The target was large ribosomal subunit protein bL27 from Flavobacterium psychrophilum.

Target sequence: MAHKKGVGSSKNGRESESKRLGVKIFGGQAAIAGNIIVRQRGSKHNPGENVYMGKDHTLHARVAGLVKFQKKGENKSYVSVVAFEA

Starting antibody Fv, with heavy chain (HC) and light chain (LC) each numbered sequentially: VH: QVQLQQSGPRLVRPSQTLSLTCAISGDSIDTIDAAWSWIRQSPSRGLEWLGRTYAFFSGRNDYAVSVKSRITVNPDTSRNQFTLQLNSVTPEDTALYYCARMNQGYSDYADAFAYWGQGTLVTVSS VL: QSALTQPASVSGSPGQSITISCTGTSSMVRYIQFVSWYQQHPDKAPKVLLYEAKKRASGVSSRFSGSKSGNTASLTISGLQAEDQADYHCSSVDSNNAQVFGGGTKLTVL

All structures and binding outcomes here were predicted by computer, not measured.

## Trial 1: HC Q104V

With the starting design as the baseline, HC Q104V greatly raised predicted affinity, and the mutant became the parent for further mutation. In CDR-H3, glutamine had rested on target G27 and hydrogen-bonded to the G28 backbone. Valine stayed on G27 and formed a backbone-to-backbone hydrogen bond with target F69, while the HC Y106 backbone bonded to target Q70. A compact, β-branched residue probably helped the loop align with this target strand.

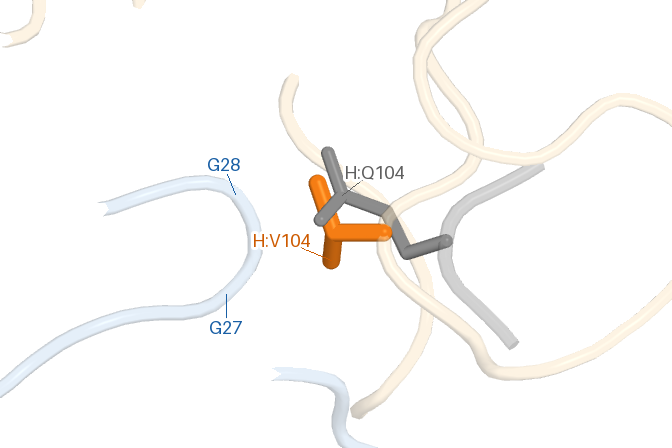
HC Q104V beside target G27 and G28, with the old side chain gray, the new one orange and target residues blue. Each close-up shows one of several predicted models, with close polar atoms joined by dashes; the text counts only contacts that most of the models share.

## Trial 2: HC F57A and Y106D

Following HC F57A and Y106D, the design was predicted to bind about as tightly as the parent, which was retained. In CDR-H2, alanine kept target F26 but lost V23 and F69. In CDR-H3, aspartate kept target K68 and the backbone bond to Q70, but gave up tyrosine's packing against Q70, S80 and V82.

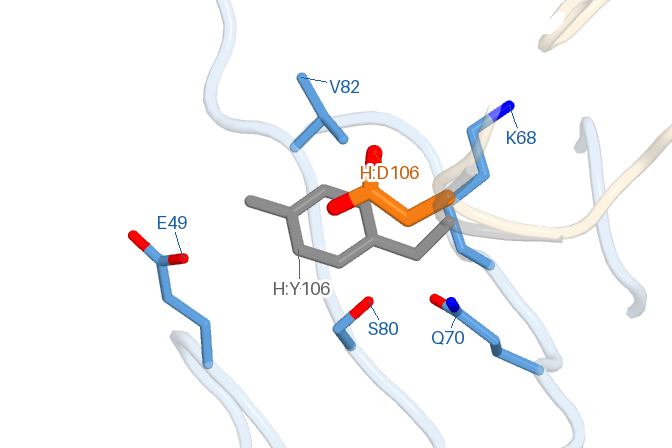
HC Y106D with target K68, Q70, S80 and V82.

## Trial 3: HC I32L

HC I32L essentially left predicted binding as it was, and was not kept. This CDR-H1 residue stayed against target F69 and exchanged K71 for Q70, suggesting that either aliphatic shape fitted.

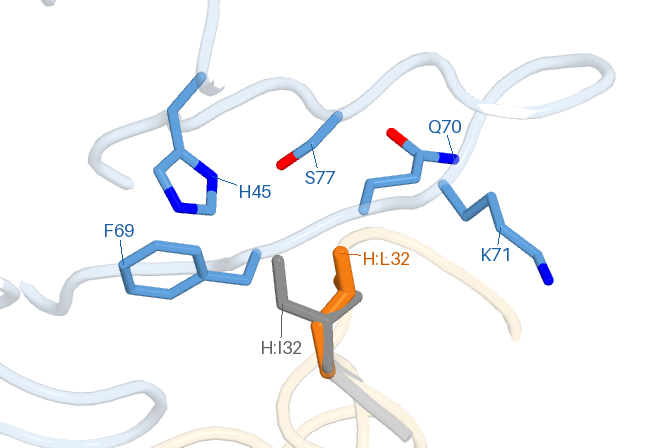
HC I32L near target F69, Q70 and K71.

## Trial 4: LC Y31V

After LC Y31V, the design showed a loss in predicted affinity relative to the parent. The CDR-L1 residue still touched target F84, but contacts from HC Y106 to target K68 and from LC V93 to target L66 disappeared. Valine may have been a poorer partner for F84 than a broad aromatic ring.

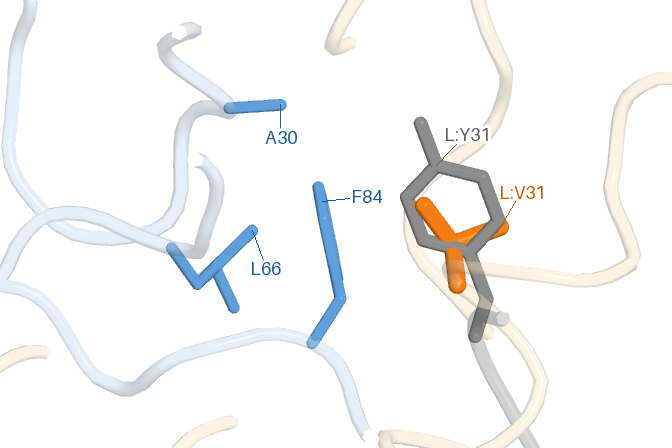
LC Y31V with target A30, L66 and F84.

## Trial 5: HC Y106D

Against the parent, HC Y106D alone slightly raised predicted affinity and was carried forward. Tyrosine had covered target K68, Q70, S80 and V82, whereas aspartate touched only K68 and lacked the backbone bond to Q70. A negative charge near lysine may have offset the smaller footprint, although no salt bridge appeared.

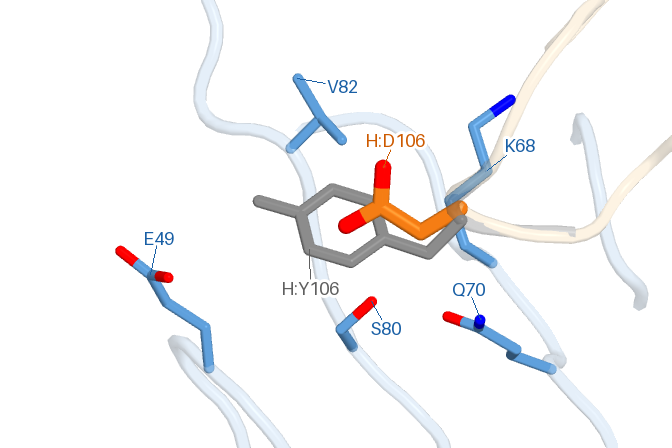
HC Y106D beside target E49, K68, Q70, S80 and V82.

## Trial 6: HC V104Y and G105D

Following HC V104Y and G105D, the design was expected to bind far less tightly. Tyrosine lay against target G27 and G28 but lost the backbone bond to F69. Aspartate, like glycine, only grazed target K68 through Q70. New salt bridges from HC D106 and LC E52 to target K68 did not compensate. Either larger side chain could have disturbed the loop.

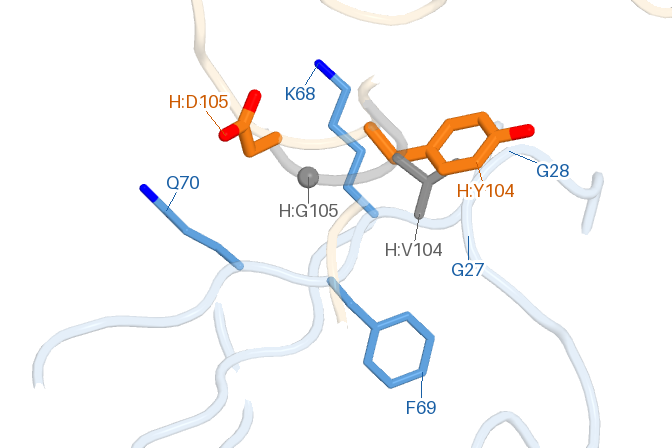
HC V104Y and G105D with target G27, G28, K68, F69 and Q70.

## Trial 7: HC F57S and M102L

What HC F57S and M102L did was boost predicted binding, and both entered the parent. Phenylalanine had leaned on target V23 and F26, while serine only brushed V23. HC position 102, in CDR-H3, had no persistent target contact before or after, and HC V104 gained contact with target G28. The loops may have settled better, but neither mutation could be credited alone.

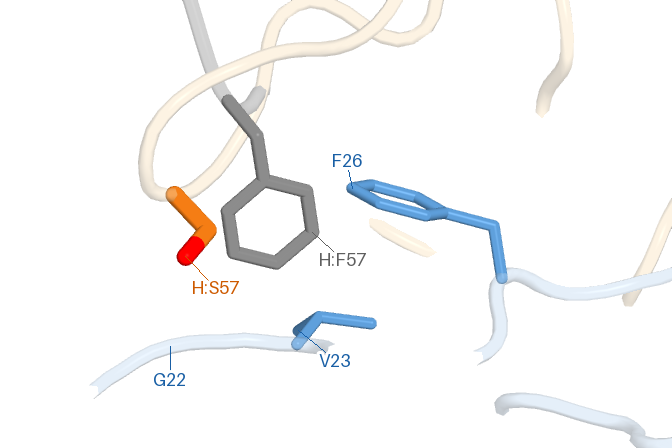
HC F57S near target G22, V23 and F26.

## Trial 8: HC V104N

After HC V104N, the design showed a large loss in computed affinity. Asparagine kept target G27 and traded G28 for K68, and the backbone bond with target F69 shifted to HC G105. The salt bridge to target K68 passed from HC D111 to HC D106, HC Y54 switched its hydrogen bond from target G27 to Q29, and HC R60 left target F26. A polar side chain here seemed to unsettle the surrounding interface.

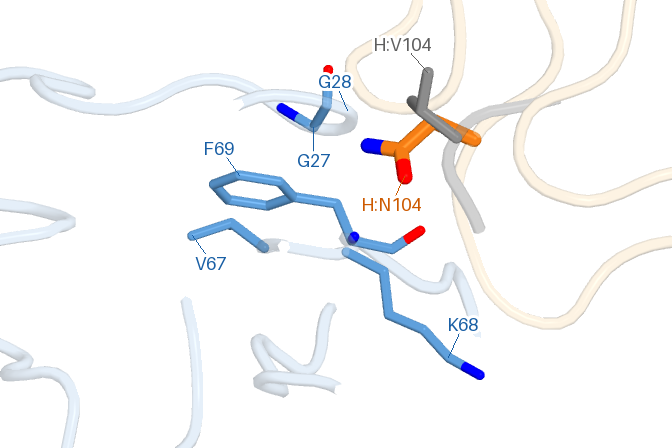
HC V104N with target G27, G28, K68 and F69.

## Trial 9: HC F56L and LC N97Q

Relative to the parent, HC F56L with LC N97Q lowered predicted affinity. In CDR-H2, leucine lost the ring's contacts with target V23 and F26. In CDR-L3, glutamine kept the hydrogen bond to the target A30 backbone but moved its packing from Q29 to A30. Either change could have contributed.

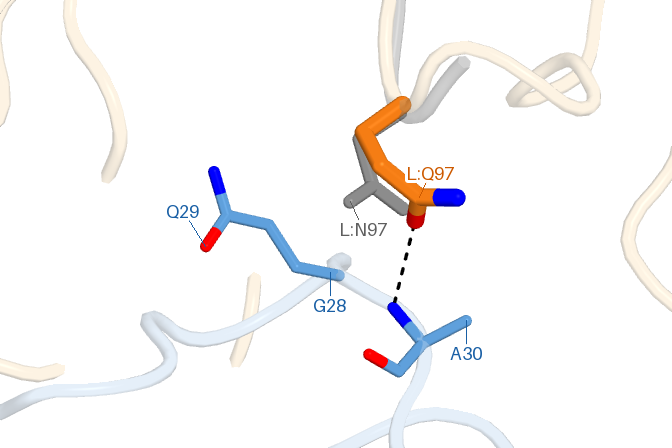
LC N97Q beside target G28, Q29 and A30.

## Trial 10: HC F56I

Following HC F56I, modelled binding was about as tight as before, so the parent stood. Isoleucine lost target V23 but held F26, which may have been the more important hydrophobic contact.

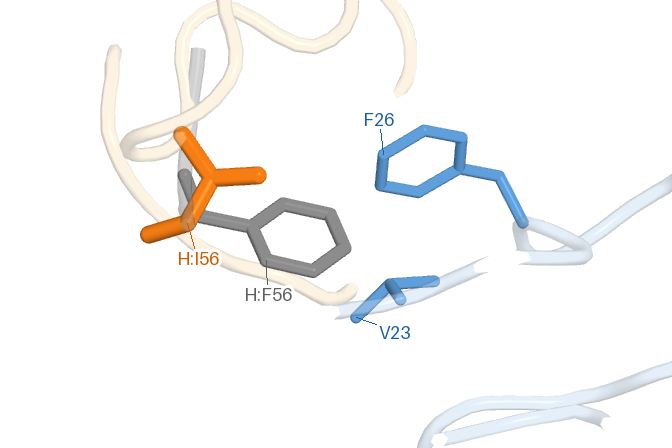
HC F56I with target V23 and F26.

## Trial 11: HC Y54N

The effect of HC Y54N was to reduce predicted binding. This CDR-H2 residue still touched target F26 but no longer hydrogen-bonded to the G27 backbone. HC R52 took over that bond without rescuing the design, suggesting that the aromatic ring itself mattered.

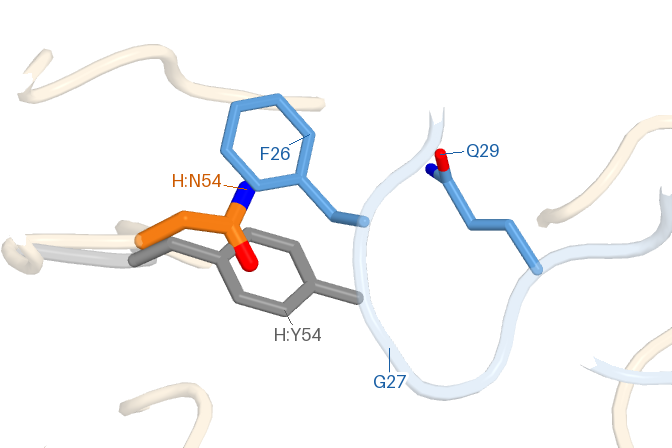
HC Y54N near target F26, G27 and Q29.

## Trial 12: HC R52L and Y54W

After HC R52L and Y54W, predicted affinity was roughly level with the parent, and neither was kept. Tryptophan preserved tyrosine's contact with target F26 and its bond to the G27 backbone, and also reached Q29. Leucine gave up only arginine's marginal contact with target Q29.

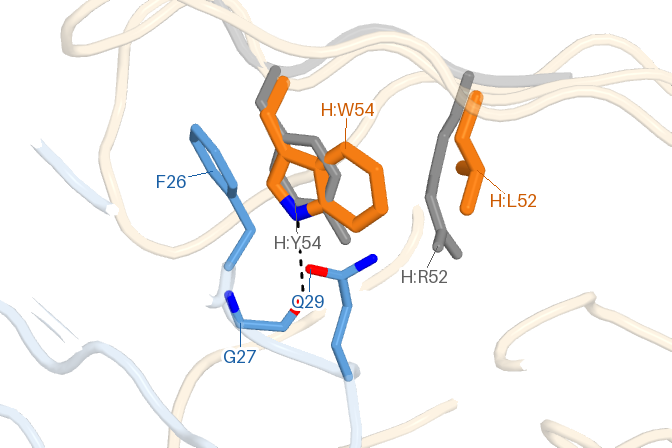
HC R52L and Y54W with target F26, G27 and Q29.

## Trial 13: HC Y54W

HC Y54W alone kept predicted affinity near the parent's baseline and was not adopted. It again held target F26 and G27 and added Q29. Like tyrosine, tryptophan combines a ring with a hydrogen-bond donor, which plausibly made them interchangeable.

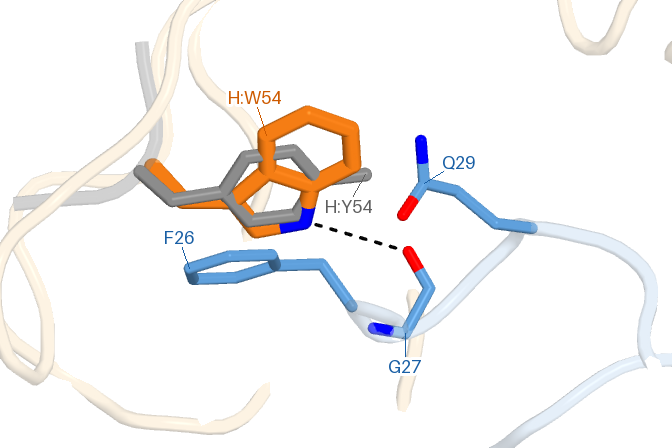
HC Y54W beside target F26, G27 and Q29.

## Trial 14: HC G59Y

Following HC G59Y, the design was expected to bind about as tightly as the parent, which stayed in place. The CDR-H2 glycine had skimmed target F26, and tyrosine found no lasting partner on the target.

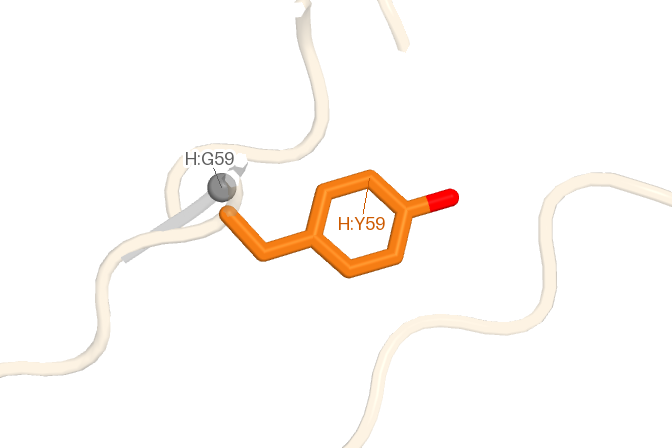
HC G59Y, with no target residue close enough to be drawn.

## Trial 15: HC G105F

What HC G105F did was sharply reduce predicted binding. Glycine had only grazed target K68 through Q70, while phenylalanine pressed against Q70 and K71. HC D33 gained a salt bridge to target K71, but HC V104 lost target G28. Despite the added contacts, the loop probably needed glycine's small size or backbone freedom.

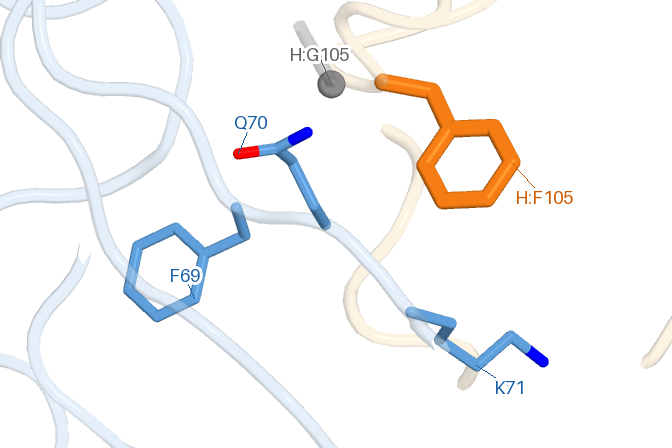
HC G105F with target F69, Q70 and K71.

## Trial 16: HC R60L

After HC R60L, modelled affinity fell far below the parent's. Leucine touched target F26 as the CDR-H2 arginine had, but HC D62 lost its hydrogen bond to target Q29 and HC V104 lost target G28. Arginine's length or charge may have supported these other contacts.

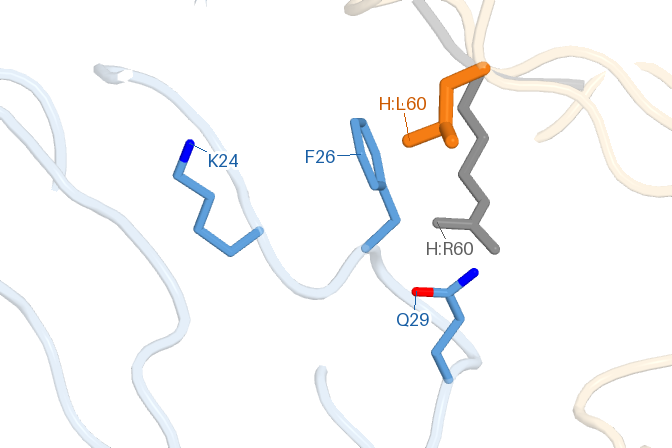
HC R60L near target K24, F26 and Q29.

## Trial 17: HC V104N and D111T

With the parent as the baseline, HC V104N and D111T greatly lowered predicted affinity. Asparagine kept the backbone bond to target F69 but lost G28. Threonine, also in CDR-H3, touched target L66 instead of forming a salt bridge to K68, and HC D106 lost its contact with that lysine. Since HC V104N alone had been very costly, the share due to HC D111T was unclear.

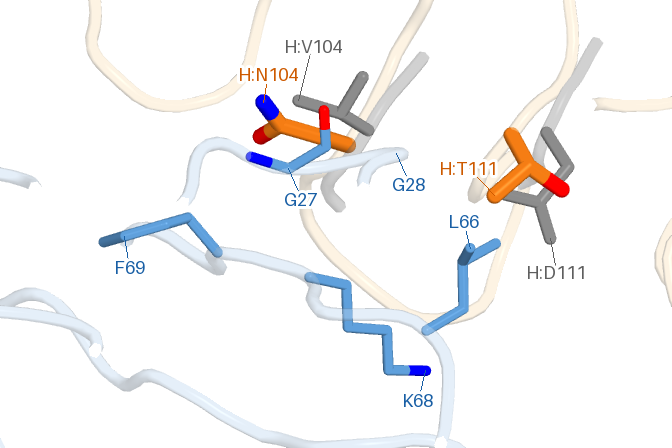
HC V104N and D111T with target G27, G28, L66, K68 and F69.

## Trial 18: HC D33M and V104F

Following HC D33M and V104F, the design was predicted to bind much less tightly. In CDR-H1, methionine lay against target Q70 and K71, where aspartate had only brushed F69 and K71. Phenylalanine kept the backbone bond to target F69 but lost G28. HC Y54 lost its bond to target G27, and HC D106 and D111 released target K68, which paired with LC E52 instead. Crowding at HC position 104 was plausible, but neither mutation was tested alone.

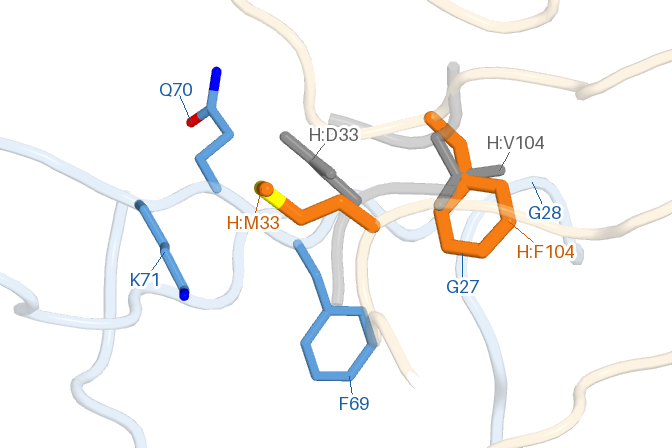
HC D33M and V104F with target G27, G28, F69, Q70 and K71.

## The final design

The best design was the one from trial 7, carrying HC F57S, M102L, Q104V and Y106D with an unchanged LC. Its predicted binding was far better than that of the start, and its interface was modelled with confidence.

Final sequence: VH: QVQLQQSGPRLVRPSQTLSLTCAISGDSIDTIDAAWSWIRQSPSRGLEWLGRTYAFSSGRNDYAVSVKSRITVNPDTSRNQFTLQLNSVTPEDTALYYCARLNVGDSDYADAFAYWGQGTLVTVSS VL: QSALTQPASVSGSPGQSITISCTGTSSMVRYIQFVSWYQQHPDKAPKVLLYEAKKRASGVSSRFSGSKSGNTASLTISGLQAEDQADYHCSSVDSNNAQVFGGGTKLTVL

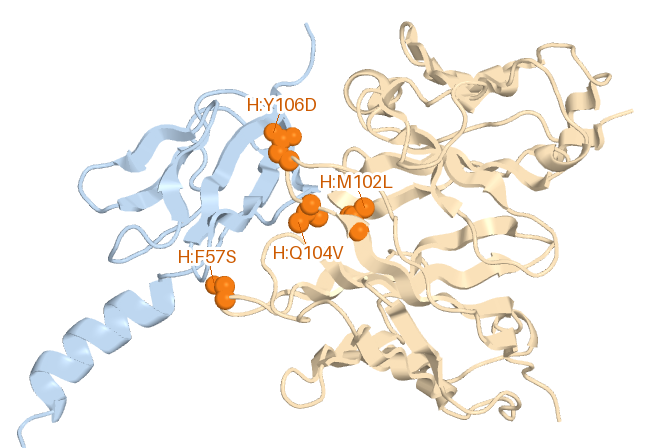
The whole final complex, with the target pale blue, the binder pale orange and side chains that differ from the start as orange spheres.

## What the predictions favored

Along target G27, G28 and K68 through Q70, the predictions favored a compact CDR-H3. Valine at HC 104 gave the largest gain, with its backbone paired to target F69 and glycine beside it at HC 105. Acidic residues suited target K68: HC D106 helped slightly, and HC D111 supplied a salt bridge whose value was never isolated.

Around target F26 and G27, they favored an aromatic hydrogen-bond donor at HC 54, phenylalanine or isoleucine at HC 56, and arginine at HC 60. HC 57 needed no ring. Against target F69, isoleucine or leucine served at HC 32.

On target L66, V82 and F84, the LC supplied a largely hydrophobic surface through Y31, F34 and V93, with a salt bridge from LC K68 to target E85 nearby. Of these only LC Y31 was varied, and tyrosine was preferred to valine.

The predictions argued against polar or bulky residues at HC 104, bulk at HC 105, leucine at HC 60, and removing the rings at HC 54 or LC 31. Extra contacts were a poor guide to predicted affinity when they came at the cost of the CDR-H3 fit.